Client: What stands out at this site on the FocB protein-alpha, a helix-turn-helix protein from an unclassified Caudoviricetes phage?

Consultant: A phenylalanine, whose aromatic ring lies against the nanobody's CDR2 in the starting model. Next to it runs a helical stretch of charged side chains and a small alanine. Every structure and outcome here is predicted by computation, not measured.

Client: The target sequence is MDKSRINRVIVDEFDRLAFLTDLEKSVLVTRAAGKSQKWQEDEFCVSRPTITRTVKRLREKYNAVKGFSAILPDDLVI

The starting nanobody is EVQLVESGGGLVQAGGSLRLSCVASGITISGSTMAWYRQPPGNERDWVATIEGGSTDYADSVKGRFTVSRDNAKNTLYLQMNSLEPEDTATYYCWDLHEIIWGQGTLVTVSS

Modelled complex:
């Protein structure tokens, strides 16, 4: 994940295009802030497979929508 | 029940063409963002193309060779694949952003 490139502007535009769930947005923001998967499991009270699936879905959504906004970099790694 | 059913895959020689179809039921594709993904043998699923409204976007590896389109009257998404290369060998999946569902996939094998 390109943590330093994921700021509030990127998150808000991504959410607008991809309809991020509350969990998806929370996982994205906190991973960009450097929080571990273990931290996310504990903080959000979800299982490891749930976090793994959420990150995978974020990547799928980003690739699908990034070409429809000039704000979203094509080469950003989620 | 929402379903996506891909078809049109097969064996084709390098340089050939195929058109894939994805018939949707339980949703109206004109109001959704839809995409094609592919999974090469033994690899993860890679994004190929997206269509939203009248706009399209493509992975760099397929630009100029692949065209995504849809026929709203038939509720069907298409992927026209030209100038196929062995590296295009994969199972191709249709995907819907709003329902977050996948089809079962259609296998494309490109021989050299």
């Amino acid at each position: 994940m390109d943590k330093s490139r994921i700021n509030r502007v990127i998150v808000d535009e991504f959410d607008r295009l991809a309809f991020l769930t509350d969990l998806e947005k929370s996982v994205l923001v906190t991973r960009a802030a450097g929080k571990s998967q273990k931290w996310q499991e504990d903080e959000f009270c979800v299982s490891r497979p749930t976090i793994t699936r959420t990150v995978k879905r974020l990547r799928e959504k980003y690739n699908a929508v990034k070409g429809f906004s000039a704000i979203l970099p094509d080469d950003l790694v989620i | 029940e929402v379903q996506l059913v891909e078809s049109g895959g097969g064996l084709v020689q390098a340089g050939g063409s195929l058109r894939l179809s994805c018939v949707a039921s339980g949703i109206t594709i004109s109001g959704s963002t839809m995409a094609w993904y592919r999974q090469p043998p033994g690899n993860e699923r890679d994004w190929v193309a997206t269509i939203e409204g009248g706009s399209t976007d493509y992975a760099d590896s397929v630009k100029g060779r692949f065209t995504v389109s849809r026929d709203n009257a038939k509720n069907t998404l298409y992927l026209q694949m030209n100038s196929l290369e062995p590296e295009d060998t994969a199972t191709y999946y249709c995907w819907d952003l709003h329902e977050i569902i996948w089809g079962q996939g259609t296998l494309v094998t490109v021989s050299s």

How do we keep track of positions and comparisons?

Consultant: Numbering runs sequentially along each chain, with no antibody scheme. Each design is compared with the template, the best so far. Mutations are always in the binder, and the phenylalanine is the target's F68.

Client: After S55F in CDR2, does the binder bind more or less avidly?

Consultant: Less avidly, the prediction suggests. S55 rests against the target's F68, and with phenylalanine there the model finds no reliable pose. Aromatic rings often pair well, but this spot may lack room for another.

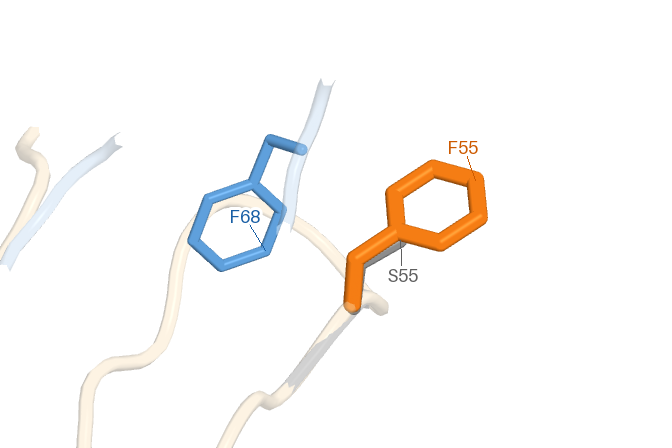
S55F laid onto the template's pose near the target's F68, with the old side chain gray, the new one orange and target residues blue. Here and below, any dashes link polar atoms that lie close in one sampled model; a bond that most other predictions lack is treated as absent in the text.

Client: Do T50Y, E52D and D57E together reduce the binder's hold?

Consultant: Yes, the predicted hold is reduced. All three CDR2 residues touch the target's F68 in the template. T50 also hydrogen-bonds to the target backbone at A64, and D57 touches G67. The variant has no dependable pose. Tyrosine may be too long to keep that bond, but the mutations cannot be judged separately.

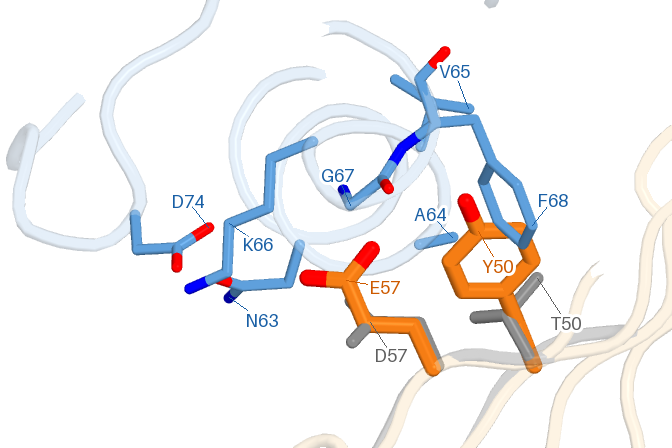
T50Y and D57E laid onto the template's pose, with target residues including A64, G67 and F68.

Client: With T50S alone, does the binder become less sticky?

Consultant: No, it is predicted to become stickier, and this is the new template. Serine keeps the bond to the target's A64 backbone and the packing against A64 and F68. The binder's E44 gains a salt bridge to the target's K56, though its W47 and H98 lose touch with A64 and F19, respectively. Shedding a methyl group while keeping the hydroxyl may let the binder settle differently.

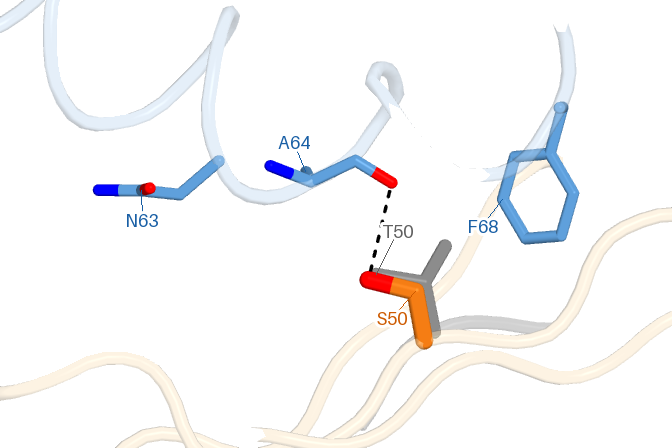
T50S beside the target's N63, A64 and F68.

Client: Is binding more or less avid after S50G?

Consultant: Much less avid, by prediction, and no convincing pose emerges. Glycine removes the side chain altogether, which suggests that the serine hydroxyl, the likely partner of the target's A64 backbone, matters.

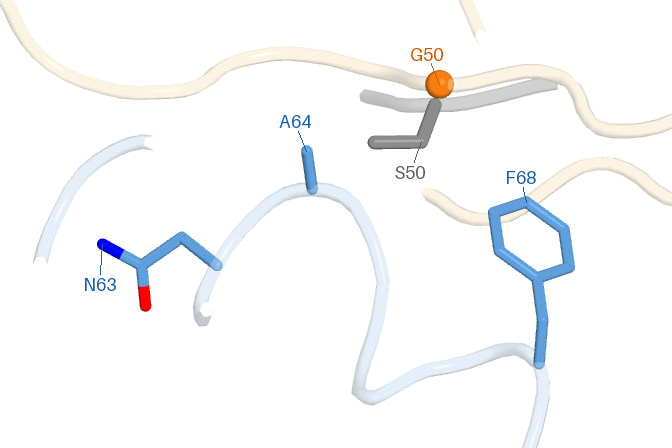
S50G beside the target's N63, A64 and F68.

Client: Do S50T, D57E and I100L weaken the hold?

Consultant: Yes, the computed hold falls sharply, and the pose is uncertain. S50T undoes the earlier gain. D57 lies near the target's D74, and glutamate preserves that pairing of like charges. In CDR3, I100 lies against the target's R57, to which leucine likewise offers no opposite charge. Which change costs most is unclear.

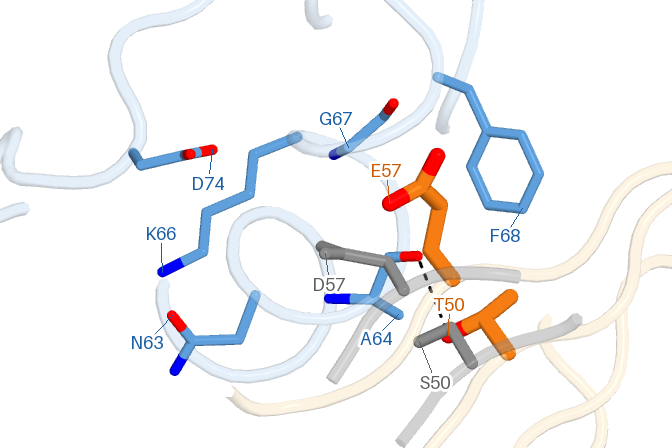
S50T and D57E, with target residues including A64, G67, F68 and D74.

Client: Is a design with D57Y, W95I and I100E less sticky?

Consultant: Yes, far less sticky in the prediction, with no trustworthy pose. Tyrosine removes the charge near the target's D74, and glutamate could in principle pair with its R57. But W95I takes away the broad CDR3 ring lying against the target's K61 and A64. Any benefit from one mutation could be masked by the others.

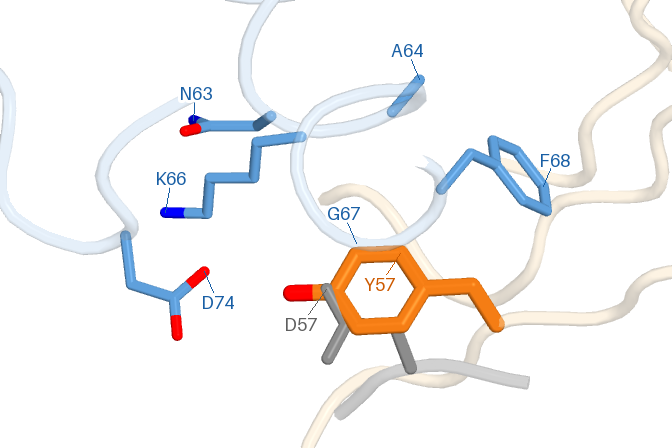
D57Y, with target residues including G67, F68 and D74.

Client: Does T33W in CDR1 make binding more or less avid?

Consultant: Much less avid, the model suggests. T33 only grazes the target's A64, V65 and F68, and the tryptophan variant cannot be placed reliably. The gap there is probably too small for so large a ring.

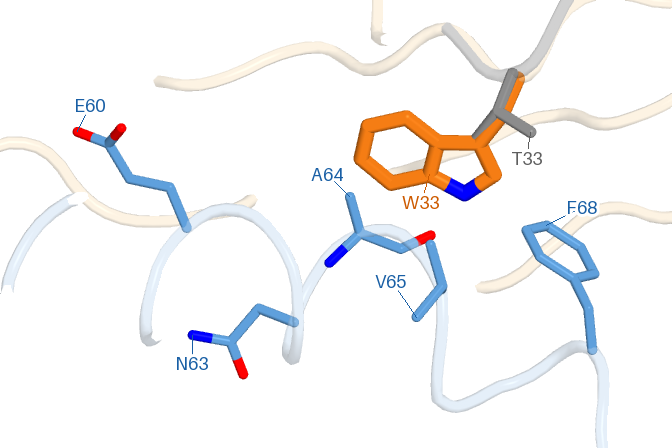
T33W laid onto the template's pose, with target residues including A64, V65 and F68.

Client: Do S50T, D57Y and L97A loosen the hold?

Consultant: Yes, the predicted hold is much looser, and the pose is unresolved. L97 in CDR3 nestles against the target's A18, F19 and K61, and alanine would give up most of that reach. However, the design also restores the less favored threonine and adds bulk beside the target's F68, so no single cause can be named.

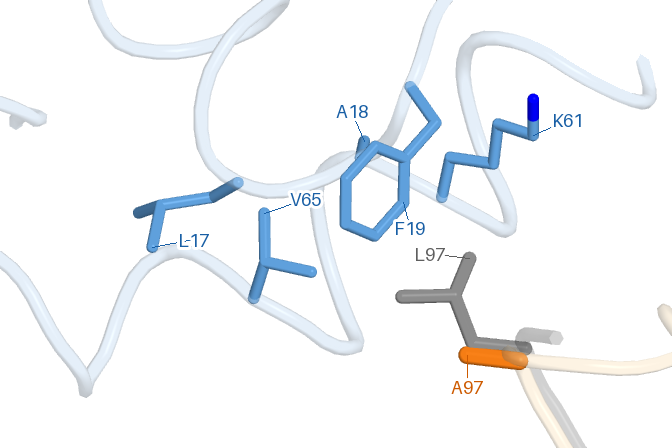
L97A laid onto the template's pose, with target residues including A18, F19 and K61.

Client: With T33V, I51V and I100D, is the binder less sticky?

Consultant: No, it is predicted to be far stickier, and all three mutations pass into the template. D100 forms a salt bridge with the target's R57, where isoleucine only made packing contact. V33 lightly brushes the target's L17, V65 and F68, while V51 skims F68 as isoleucine did.

The neighbors shift too. The binder's W47 regains the target's A64, E52 reaches L17, and W95 trades A64 for R57. The binder's S50 keeps its hydrogen bond but stops packing against A64, and D57 leaves G67. The salt bridge is an appealing explanation, but no design isolates it.

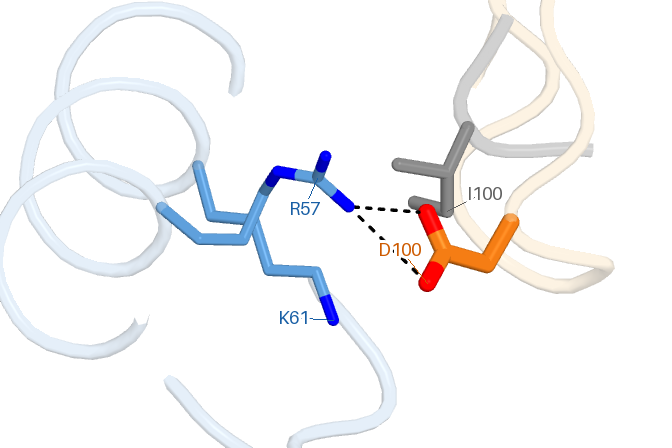
I100D beside the target's R57 and K61.

Client: After G31T, S50T and L97N, is binding more or less avid?

Consultant: Far less avid, according to the model, which finds no settled pose. G31 in CDR1 has no consistent contact with the target. S50T puts the methyl back, and L97N places a polar amide where leucine now rests on the target's A64. Losing that hydrophobic contact may hurt, though the effects are entangled.

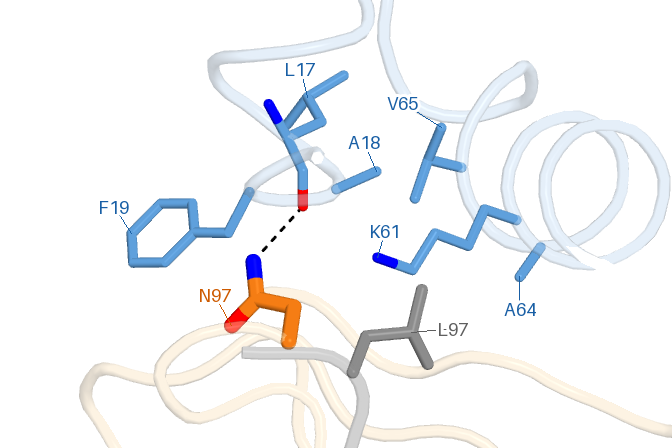
L97N, with target residues including A18, K61, A64 and V65.

Client: Does S55I reduce the hold?

Consultant: Yes, the predicted hold drops greatly. Isoleucine still touches the target's F68, but the binder's D57 comes off that ring, E52 loses the target's L17, and E44 loses its bridge to K56. Renewed contacts with the target's A64 and G67 do not compensate. Taken with S55F, this suggests that hydrophobic bulk here disturbs the fit.

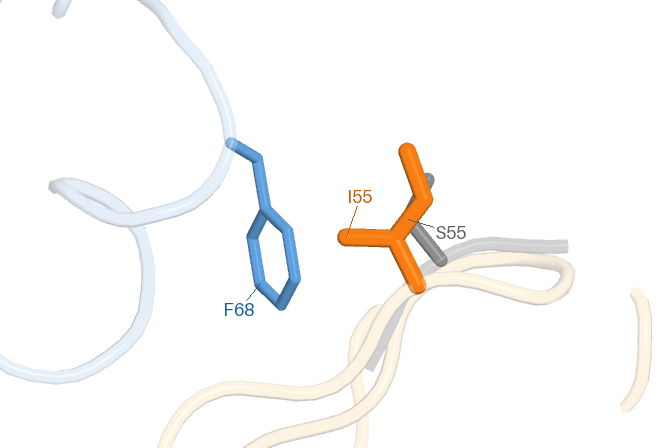
S55I beside the target's F68.

Client: Does L97F leave the binder less sticky?

Consultant: Yes, much less sticky, as modelled. Leucine touches the target's A64, while phenylalanine also spreads onto A18, K61 and V65, and the binder's R45 gains a salt bridge to the target's E60. Yet the binder's H98 loses the hydrogen bond it makes in the template to the target's L17 backbone. The larger ring may displace its neighbor, so wider contact need not mean a better design.

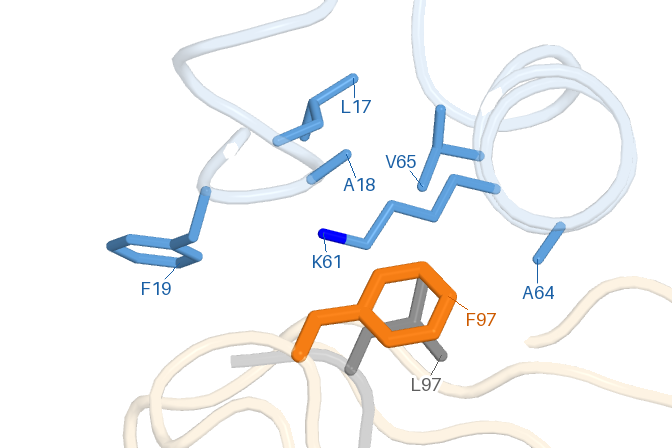
L97F, with target residues including L17, A18, K61, A64 and V65.

Client: After H98E in CDR3, does it bind more or less avidly?

Consultant: Far less avidly, the prediction indicates. Glutamate stays against the target's F19 but loses the bond to the L17 backbone. Histidine can donate a hydrogen bond to a carbonyl, whereas a charged glutamate side chain cannot, which may be the reason. The binder's E44 also loses the target's K56, E52 loses L17, and L97 slides from A64 to A18.

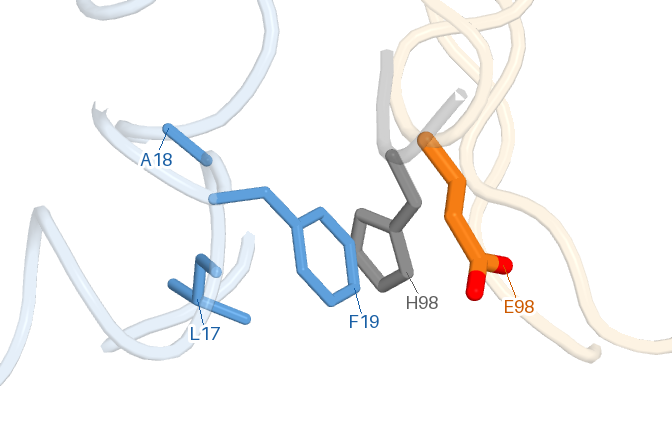
H98E beside the target's L17, A18 and F19.

Client: On the present template, does S50G weaken the hold?

Consultant: Yes, the computed hold is again much weaker. This time there is a pose to inspect: the bond to the target's A64 backbone is gone, and glycine scarcely reaches F68. The binder's E44, E52 and W95 also lose the target's K56, L17 and R57, respectively, although W95 picks up A64. The serine seems to help position the whole interface.

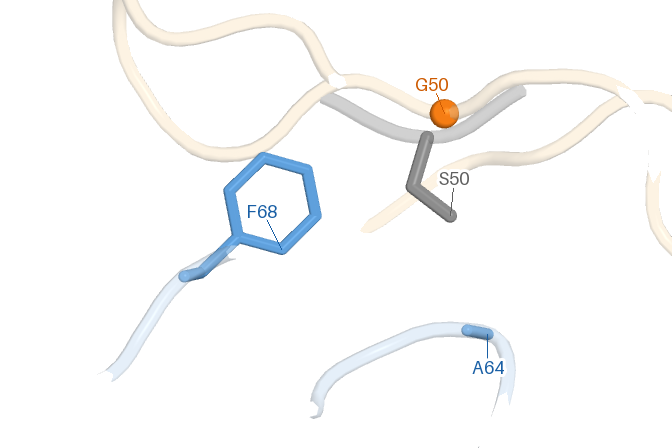
S50G beside the target's A64 and F68.

Client: With S50L, T56S and L97S, does stickiness fall?

Consultant: Yes, it is predicted to fall steeply, with no credible pose. S50L removes the hydroxyl by the target's A64, and L97S removes the hydrophobic side chain resting on that same alanine. T56 in CDR2 only brushes the target's F68. Either of the more drastic swaps could explain the loss, but none is tested alone.

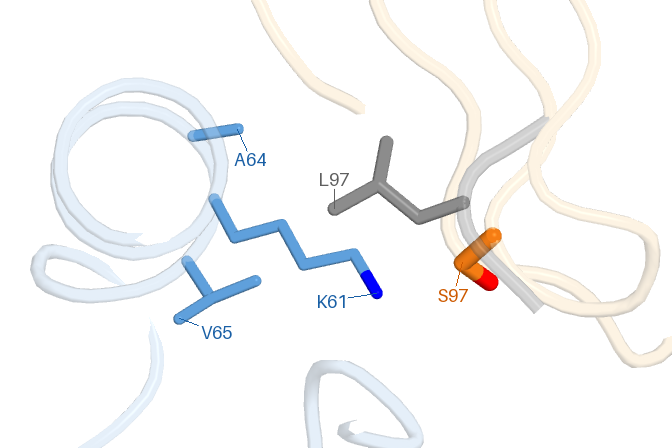
L97S laid onto the template's pose near the target's K61, A64 and V65.

Client: Is binding more or less avid with S50V?

Consultant: Much less avid, by prediction, and the binder has no reliable placement. Valine is branched like threonine but has no hydroxyl to offer the target's A64 backbone. The results at this position fit a need for both small size and hydrogen bonding.

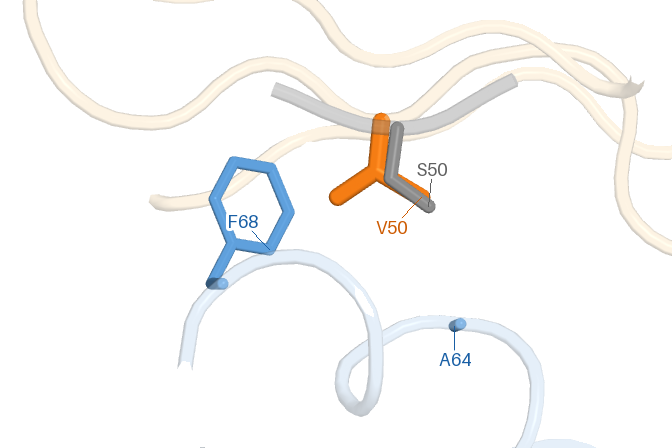
S50V beside the target's A64 and F68.

Client: Does W95L reduce the hold?

Consultant: Yes, the predicted hold is reduced. Tryptophan lies across the target's R57, E60 and K61, whereas leucine keeps no lasting contact. A new salt bridge from the binder's R45 to the target's E60 does not make up for it. A broad ring probably suits the long carbon stems of those charged side chains.

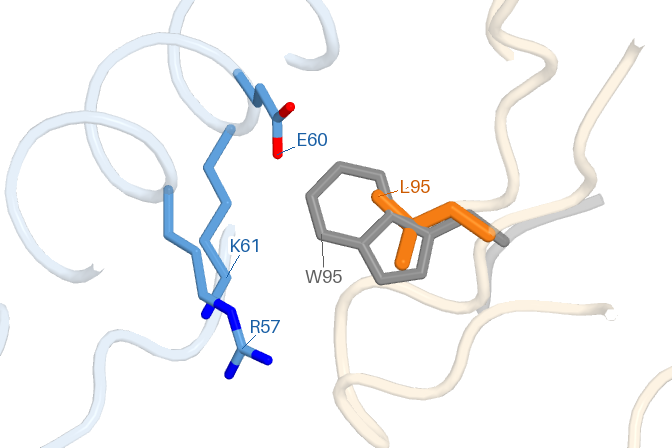
W95L beside the target's R57, E60 and K61.

Client: Which design is best overall?

Consultant: The one carrying T33V, T50S, I51V and I100D. Its predicted binding is far better than the start's, though confidence in the modelled interface is only moderate.

Its sequence is EVQLVESGGGLVQAGGSLRLSCVASGITISGSVMAWYRQPPGNERDWVASVEGGSTDYADSVKGRFTVSRDNAKNTLYLQMNSLEPEDTATYYCWDLHEDIWGQGTLVTVSS

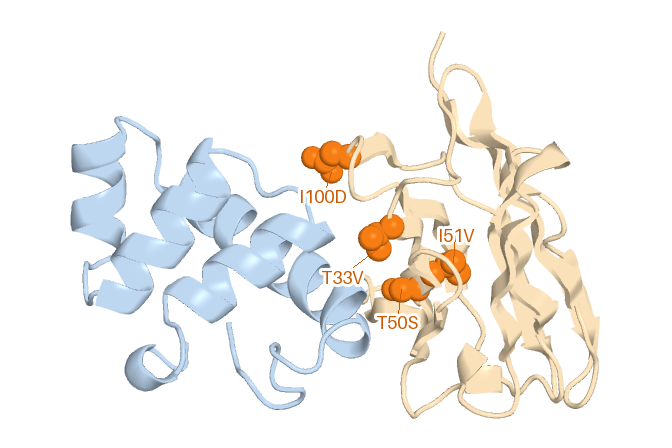
The final complex, with the target pale blue, the binder pale orange and side chains that differ from the start as orange spheres.

Client: What does this target want from a binder?

Consultant: The predictions favor a small hydroxyl side chain at binder position 50, best as serine, bonded to the target's A64 backbone. Around the target's F68 they favor the binder's compact S55, alongside E52 and D57. In CDR3 they favor a broad tryptophan at 95 across the target's R57, E60 and K61, leucine at 97 against A64, and histidine at 98, bonded to the L17 backbone and touching F19.

The best model also pairs the binder's acidic D100 and E44 with the target's R57 and K56, though neither bridge is tested alone. In the framework, Y37 bonds to the target's E60 backbone and W47 covers N63 and A64, and neither is varied.

The predictions disfavor large hydrophobic replacements at binder positions 33, 55 and 97, loss of the hydroxyl at 50, shrinking 95 to leucine, and glutamate at 98. They favor preserving the bonds to the target's backbone over adding bulk for extra contact.